# Mutating an antibody Fv against Helicobacter pylori TnpA

An arginine stood out at this site on Helicobacter pylori TnpA, projecting from a helix to meet both the heavy chain (HC) and light chain (LC) of an antibody Fv. All structures and binding effects described here were computed, not measured.

Target sequence: MRKNHYPLRGYISTNRSKHNLKAHLILVCKYRKKLLQGDLNNFIKSVIDEIATQSHFIIIAMESDIDHLHLMVQYIPRMSISSIIAKIKQITTYRVWRDKRFIPLLQKHFWKEKLFGLMDFCLLYR

Starting design: VH: QVQLQQSGPRLVRPSQTLSLTCAISGDSVSAGLVAWSWIRQSPSRGLEWLGRTYYLSSWTNDYAVSVKSRITVNPDTSRNQFTLQLNSVTPEDTALYYCARFAFQTGALDIWGQGTLVTVSS VL: QSALTQPASVSGSPGQSITISCTGTSSDVGDLKDLSWYQQHPDKAPKVLLYEVSKRASGVSSRFSGSKSGNTASLTISGLQAEDQADYHCSSVDIDIKWVFGGGTKLTVL

Predicted starting complex, target first:
């Protein structure tokens, strides 16, 4: 029942003066496919957590709905939000397609006619 | 079965653009779960990954930081090939250039072209 | 200044076992789960030997094996043969999913 999420580590009020920029990112599965469920959802969230740790930005909150993910990040002025988004999109795409557990599910949702290939799960929009 | 055949000029003058072609047989440049890559090799730097292009519903390119400002990798679906363009070359770009296929299933470069030695000099 | 460090050379006699190391020297290369090994004979393109640390590519002899401990991966060649004389390269991804190669190791069969 208990899910791995960031409700109260993300409840950092004002004690992180070096991370004084915040952004709300909405990442949408490509073609709004309903993929953010079960093991795949848990895996994507764990990958995003690893990215934040290695890239030194802070996840204040992360919640998914079946076809998009809401992410609140706290970061420093020398980081661009577009670079954070690019990292998330590239690394989650690589990691998901390298995990053999998810390939049948991904192929089922992304028809392989003449357009078969690696799909980008996440779109940012406001 | 899958083969990569390289072509292109072997001598390029400084400040010009290095252009190489990699023709694919036995696979499609738009095939899923692969990426088409360029790597170069020199005595001073060893093997150096330069960049890749791959098709997943749309084309994606990714380049090494060291060459990102000068490199372009382009697919050509009509000729089933992909190209490397490296602008503003210097003698330090003299190297043996390879194209290679990256397979997502293995995480490795499993098919390589024969190599093209490109010399950059006056 | 590669993030993957290999010895410049190793040598061994026919029939012996030798090991070539590949060590991640930067946090950027992570845990090396996607590490691969390539064999390159003179004037030839590299050929994949191992992927995912220890899995052999199709057609590769079982004399080639791989392992990992901490941030060091190892390629072991048992029953060394003259045709094993070649350069050996390791490769992995960095944290930005860009590929990195080790400096290469020249294996001499005595």

Numbering runs sequentially along each chain. Binder residues carry HC or LC; unprefixed residues belong to the target.

Initially, that arginine, R98, formed salt bridges with LC D34 and LC E52. HC F102 and LC I97 lay against Y94, HC L33 and HC F104 met W97, and LC D96 paired with K87. Each design was compared with its parent, the best design up to then.

## HC L56W + LC E52L

With HC L56W + LC E52L, the Fv was predicted to bind far less avidly. In the parent, HC L56 in CDR-H2 had no persistent contact, whereas LC E52 in CDR-L2 bridged to R98 and K100. The variant could not be placed reliably. Leucine cannot form those salt bridges, but the bulky tryptophan may also have interfered. The parent stayed.

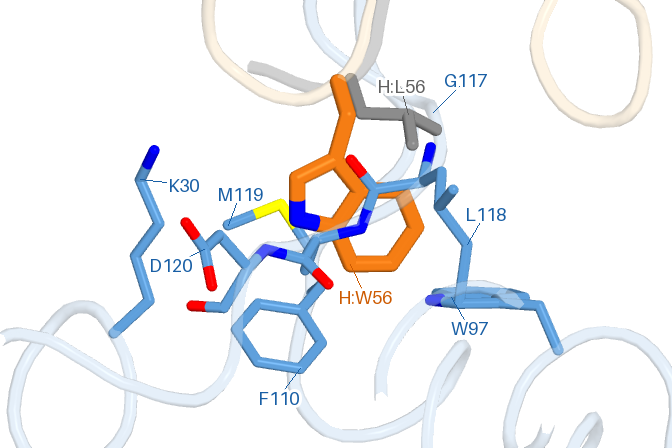
HC L56W is overlaid on the parent's pose near K30, W97 and M119, with the old side chain gray, the new one orange and target residues blue. Dashes in these pictures mark polar contacts in a single prediction; only those that persist from model to model count as bonds in the text.

## HC L33G + HC T60L + LC I95Q

Variant HC L33G + HC T60L + LC I95Q behaved as an improved binder in the predictions. Glycine in CDR-H1 gave up the W97 contact, HC L60 reached Q90 where threonine had made no lasting contact, and LC Q95 in CDR-L3 only brushed Q54, against which isoleucine had rested. The pose shifted, letting HC Y54 hydrogen-bond to Q90 and HC L56 make a backbone hydrogen bond with K89. Closer engagement of CDR-H2 plausibly outweighed the losses. All three mutations were carried forward.

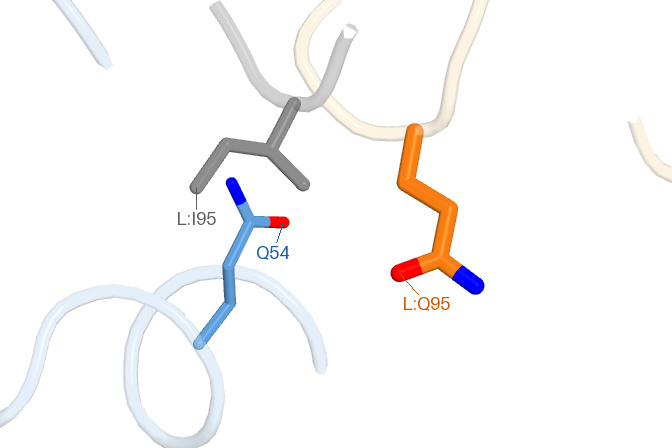
LC I95Q is shown beside Q54.

## HC S57Y

The modelled interface after HC S57Y was plausibly less stable. Serine in CDR-H2 had hydrogen-bonded to D120, while tyrosine merely grazed K89 and D120. Both have a hydroxyl, but the ring probably held it too far out to preserve the bond. Serine was retained.

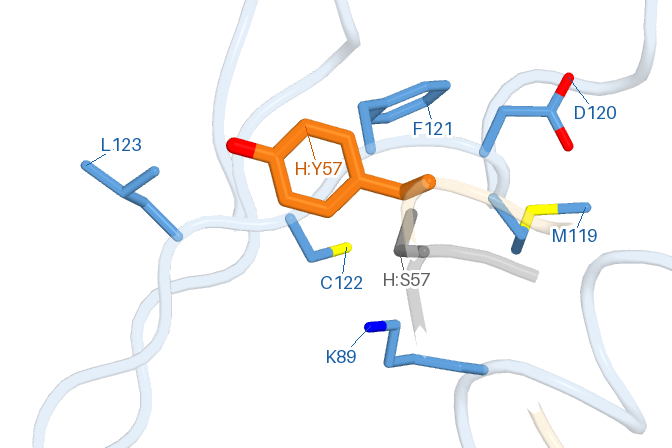
HC S57Y is shown with K89, M119 and D120.

## HC R52L + HC F102W + LC E52M

HC R52L + HC F102W + LC E52M appeared severely detrimental to predicted binding. Previously, HC R52 had skimmed Q90, HC F102 in CDR-H3 had leaned on Y94, and LC E52 had paired with R98. No dependable pose emerged, so lost charge pairing and crowding at Y94 remained only possible explanations. None was kept.

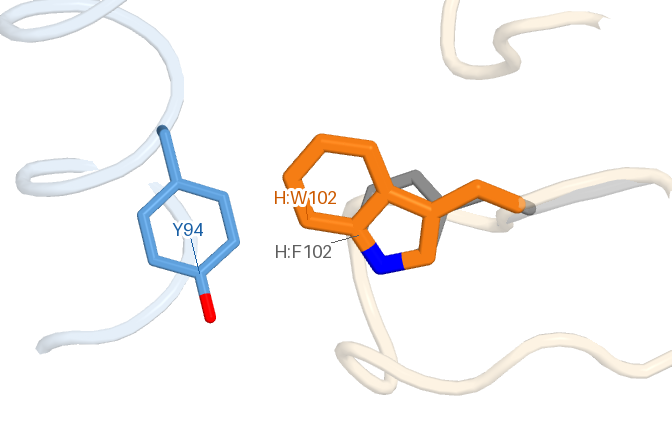
HC F102W is overlaid on the parent's pose beside Y94.

## HC Y54E

With HC Y54E, the Fv was expected to bind more avidly. Glutamate preserved this CDR-H2 position's hydrogen bond and packing with Q90 but gave up F116, while HC L56 gained contact with Q90. The slimmer side chain may have let the loop settle against the helix, whose lysines could also favor an acid. This design became the parent.

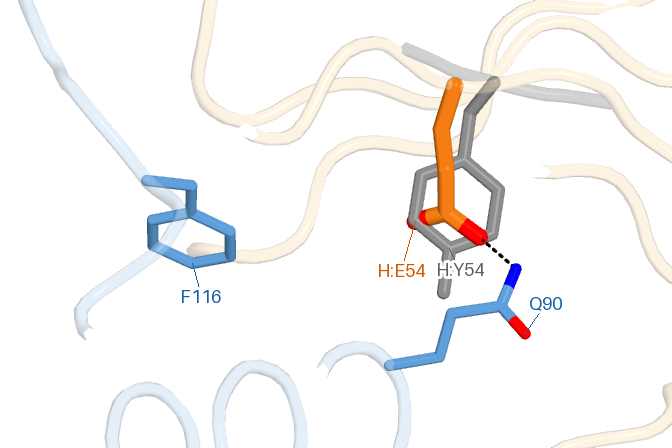
HC Y54E is shown with Q90 and F116.

## HC L60T

Variant HC L60T was modelled as a compromised binder. Leucine had spanned A86, K89 and Q90; threonine no longer reached K89. Lysine and glutamine have hydrocarbon stems beneath their polar tips, and the longer, nonpolar leucine probably covered these better. Leucine stayed.

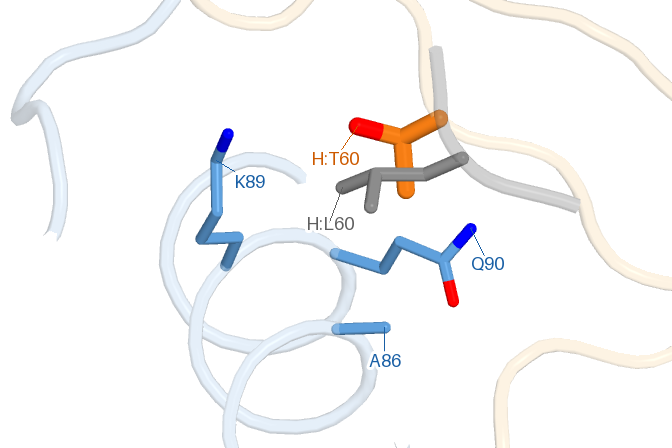
HC L60T is shown against A86, K89 and Q90.

## HC L56T + HC G107Q + LC E52S

The interface after HC L56T + HC G107Q + LC E52S was predicted to be far less stable. HC L56 had contacted Q90 and T93 and made a backbone hydrogen bond with K89. HC G107 had lain at the fringe of R98, the salt-bridge partner of LC E52. The new contacts could not be established, although losing that acid was again a plausible cause. The parent was unchanged.

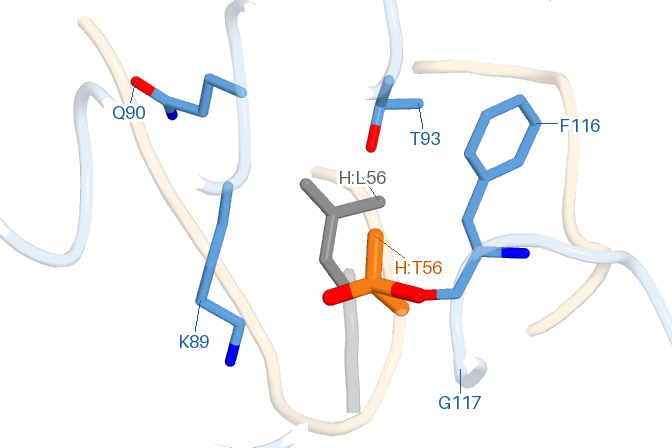
HC L56T is shown with K89, Q90 and T93.

## HC G33L

HC G33L appeared detrimental to computed binding. Glycine had no consistent target contact, and leucine regained W97, so the contacts alone did not explain the decline. Glycine may have allowed a loop shape or approach that a larger residue hindered, and it was retained.

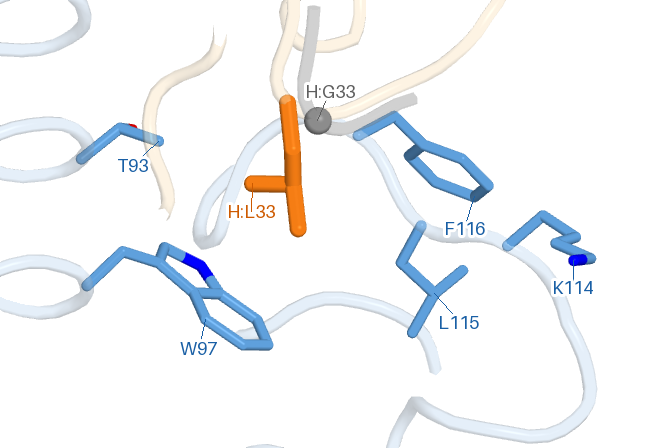
HC G33L is shown near T93, W97 and F116.

## HC S57D + HC F104Y

With HC S57D + HC F104Y, the Fv was predicted to hold the target more avidly. Aspartate exchanged serine's hydrogen bond to D120 for packing and a salt bridge with K89. In CDR-H3, tyrosine kept phenylalanine's T93 contact and backbone hydrogen bond to R98, and added Y94. Charge pairing, broader aromatic contact or both could have helped. The pair was carried forward.

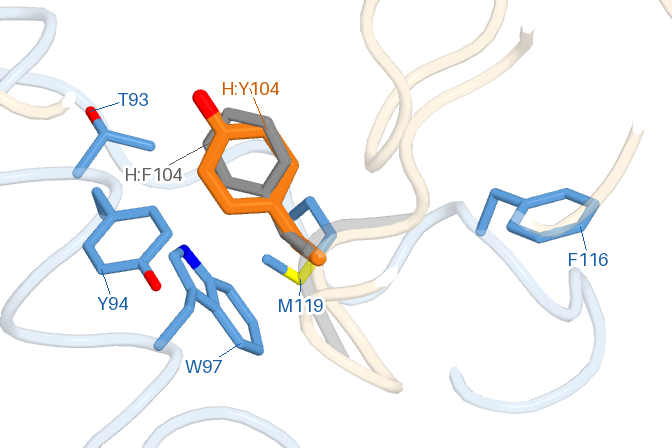
HC F104Y is shown with T93, Y94 and W97.

## HC D57E + LC W99F

Variant HC D57E + LC W99F behaved, in the predictions, much like its parent. The longer acid switched its salt bridge from K89 to K30, while neither aromatic at LC position 99 steadily touched the target. HC L56 regained its backbone bond with K89 and, along with HC Y104, met F116. One lysine partner seemingly substituted for another. The parent remained.

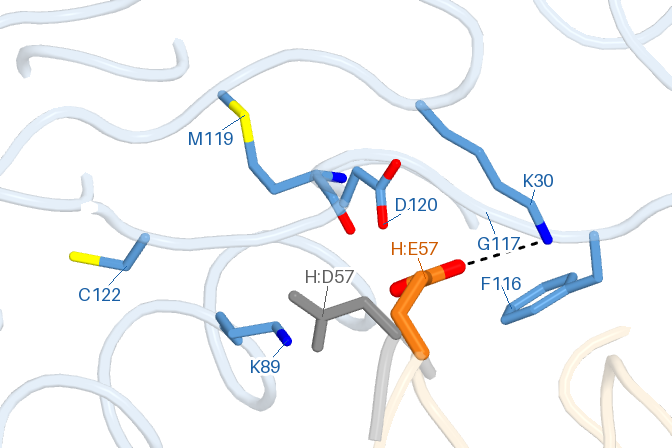
HC D57E is shown with K30, K89 and D120.

## HC L60T + HC Y104F

The computed interface after HC L60T + HC Y104F was plausibly less stable. Threonine again lost K89, phenylalanine traded Y94 for W97, and LC K33 lost a hydrogen bond to the R98 backbone. Because HC L60T had been unfavorable alone, this design did not establish the value of the tyrosine hydroxyl. Neither mutation was kept.

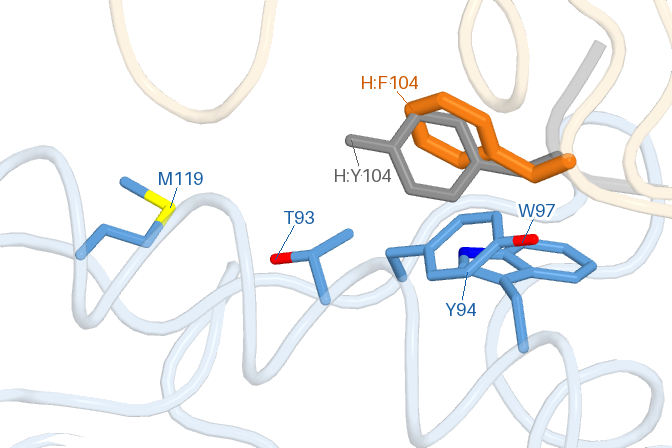
HC Y104F is shown beside T93, Y94 and W97.

## HC L56R + HC L60N + HC T106E

HC L56R + HC L60N + HC T106E appeared strongly detrimental to predicted binding. Together, the leucines had covered A86, K89, Q90 and T93. Arginine instead hydrogen-bonded to Q90 and met F116, while asparagine made no lasting contact. HC position 106 only grazed R98 either way.

Despite some new packing elsewhere, the hydrogen bonds from HC E54 to Q90 and LC K33 to R98 disappeared, and HC Y104 left T93. Replacing the nonpolar face of CDR-H2 with polar groups probably loosened its fit. The parent stood.

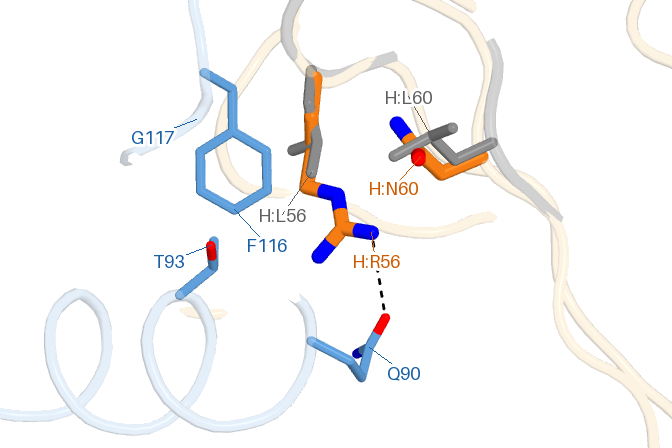
HC L56R + HC L60N is shown near Q90, T93 and F116, with the parent overlaid on the new pose.

## HC D57S + LC V93I

With HC D57S + LC V93I, the Fv was expected to bind about as before. Serine replaced the K89 salt bridge with hydrogen bonds to K30 and D120, and isoleucine in CDR-L3 rested on Y94 as valine had. HC L56 and HC Y104 gained contacts, including F116, while LC Q95 lost a hydrogen bond to Q54. The salt bridge thus seemed replaceable, though the accompanying isoleucine left some doubt. The parent was kept.

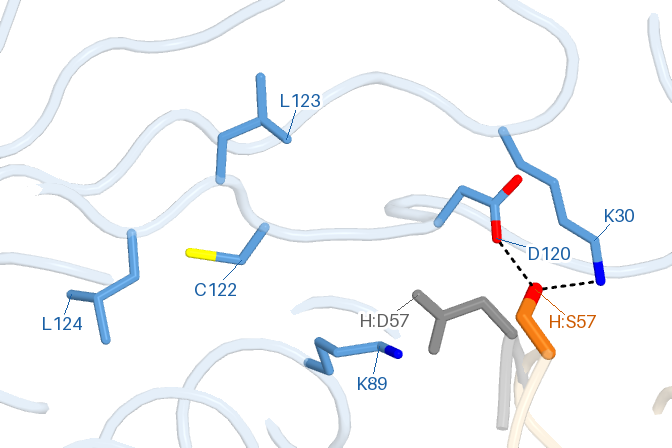
HC D57S is shown among K30, K89 and D120.

## HC L60I + LC E52V

Variant HC L60I + LC E52V was modelled as a severely compromised binder. Isoleucine preserved leucine's contacts with A86, K89 and Q90. Valine, however, lost the salt bridges to R98 and K100 and scarcely reached R98, whose backbone also lost its bond from LC K33. New hydrogen bonds from HC L56 and HC S58 to K89 did not compensate. The missing acid was the likelier cause, and both mutations were dropped.

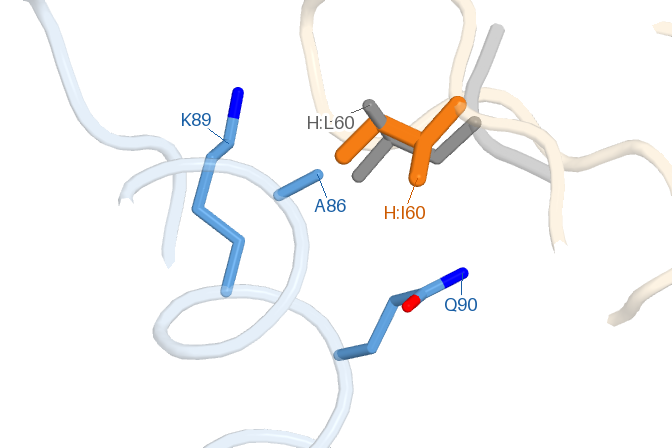
HC L60I is shown against A86, K89 and Q90.

## HC G32R + HC G33F + HC L60N

The interface after HC G32R + HC G33F + HC L60N was predicted to be much less stable. Neither CDR-H1 glycine had steadily engaged the target. Arginine reached L115 but brought positive charge near K30, and phenylalanine lay against T93, W97, L115 and F116. Asparagine reduced leucine's helix packing to a glancing contact with A86. HC R52 gained a hydrogen bond to Q90, while LC K33 lost its bond to R98. Repulsion, bulk and lost CDR-H2 packing could each have outweighed the additions. The parent stayed.

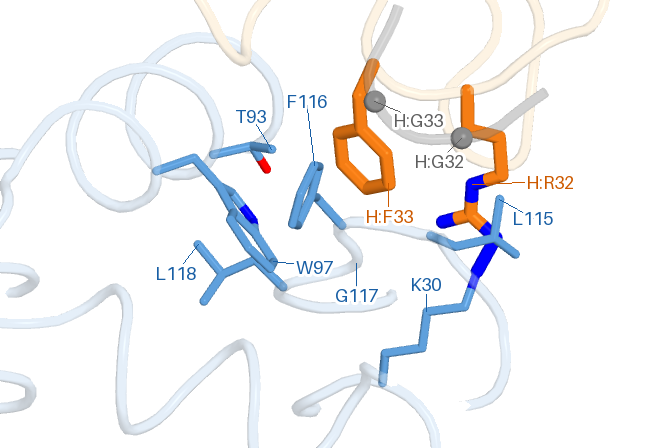
HC G32R + HC G33F is shown with K30, W97, L115 and F116.

## What the predictions favored

The best design combined HC L33G + HC Y54E + HC S57D + HC T60L + HC F104Y + LC I95Q. It was predicted to bind far better than the start, with a confidently modelled interface.

Final design: VH: QVQLQQSGPRLVRPSQTLSLTCAISGDSVSAGGVAWSWIRQSPSRGLEWLGRTEYLDSWLNDYAVSVKSRITVNPDTSRNQFTLQLNSVTPEDTALYYCARFAYQTGALDIWGQGTLVTVSS VL: QSALTQPASVSGSPGQSITISCTGTSSDVGDLKDLSWYQQHPDKAPKVLLYEVSKRASGVSSRFSGSKSGNTASLTISGLQAEDQADYHCSSVDQDIKWVFGGGTKLTVL

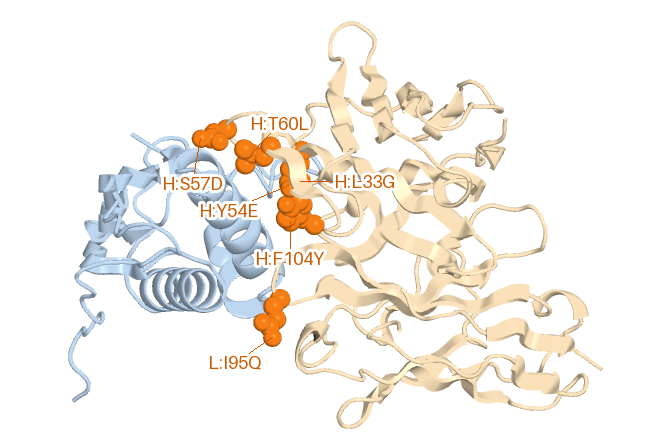
The whole final complex is shown with the target pale blue, the binder pale orange and side chains differing from the start as orange spheres.

The predictions favored a binder that met the target's basic helix with acids and covered its hydrocarbon surfaces. LC D34 and LC E52 paired with R98, the latter also with K100, and LC D96 with K87. Aromatic HC F102 and HC Y104 joined aliphatic LC V93 and LC I97 around Y94. Along A86, K89, Q90 and T93, the preferred arrangement had leucines at HC positions 56 and 60, with HC E54 hydrogen-bonding to Q90.

Single mutations supported glycine over leucine at HC position 33, glutamate over tyrosine at HC 54, and leucine over threonine at HC 60. HC position 57 accommodated serine or either acid, each finding a polar partner.

The predictions disfavored bulk at HC 33, tyrosine at HC 57 and short polar residues at HC 60. Every design lacking LC E52 also fared far worse, so although it was never mutated alone, they argued against removing the acid facing R98.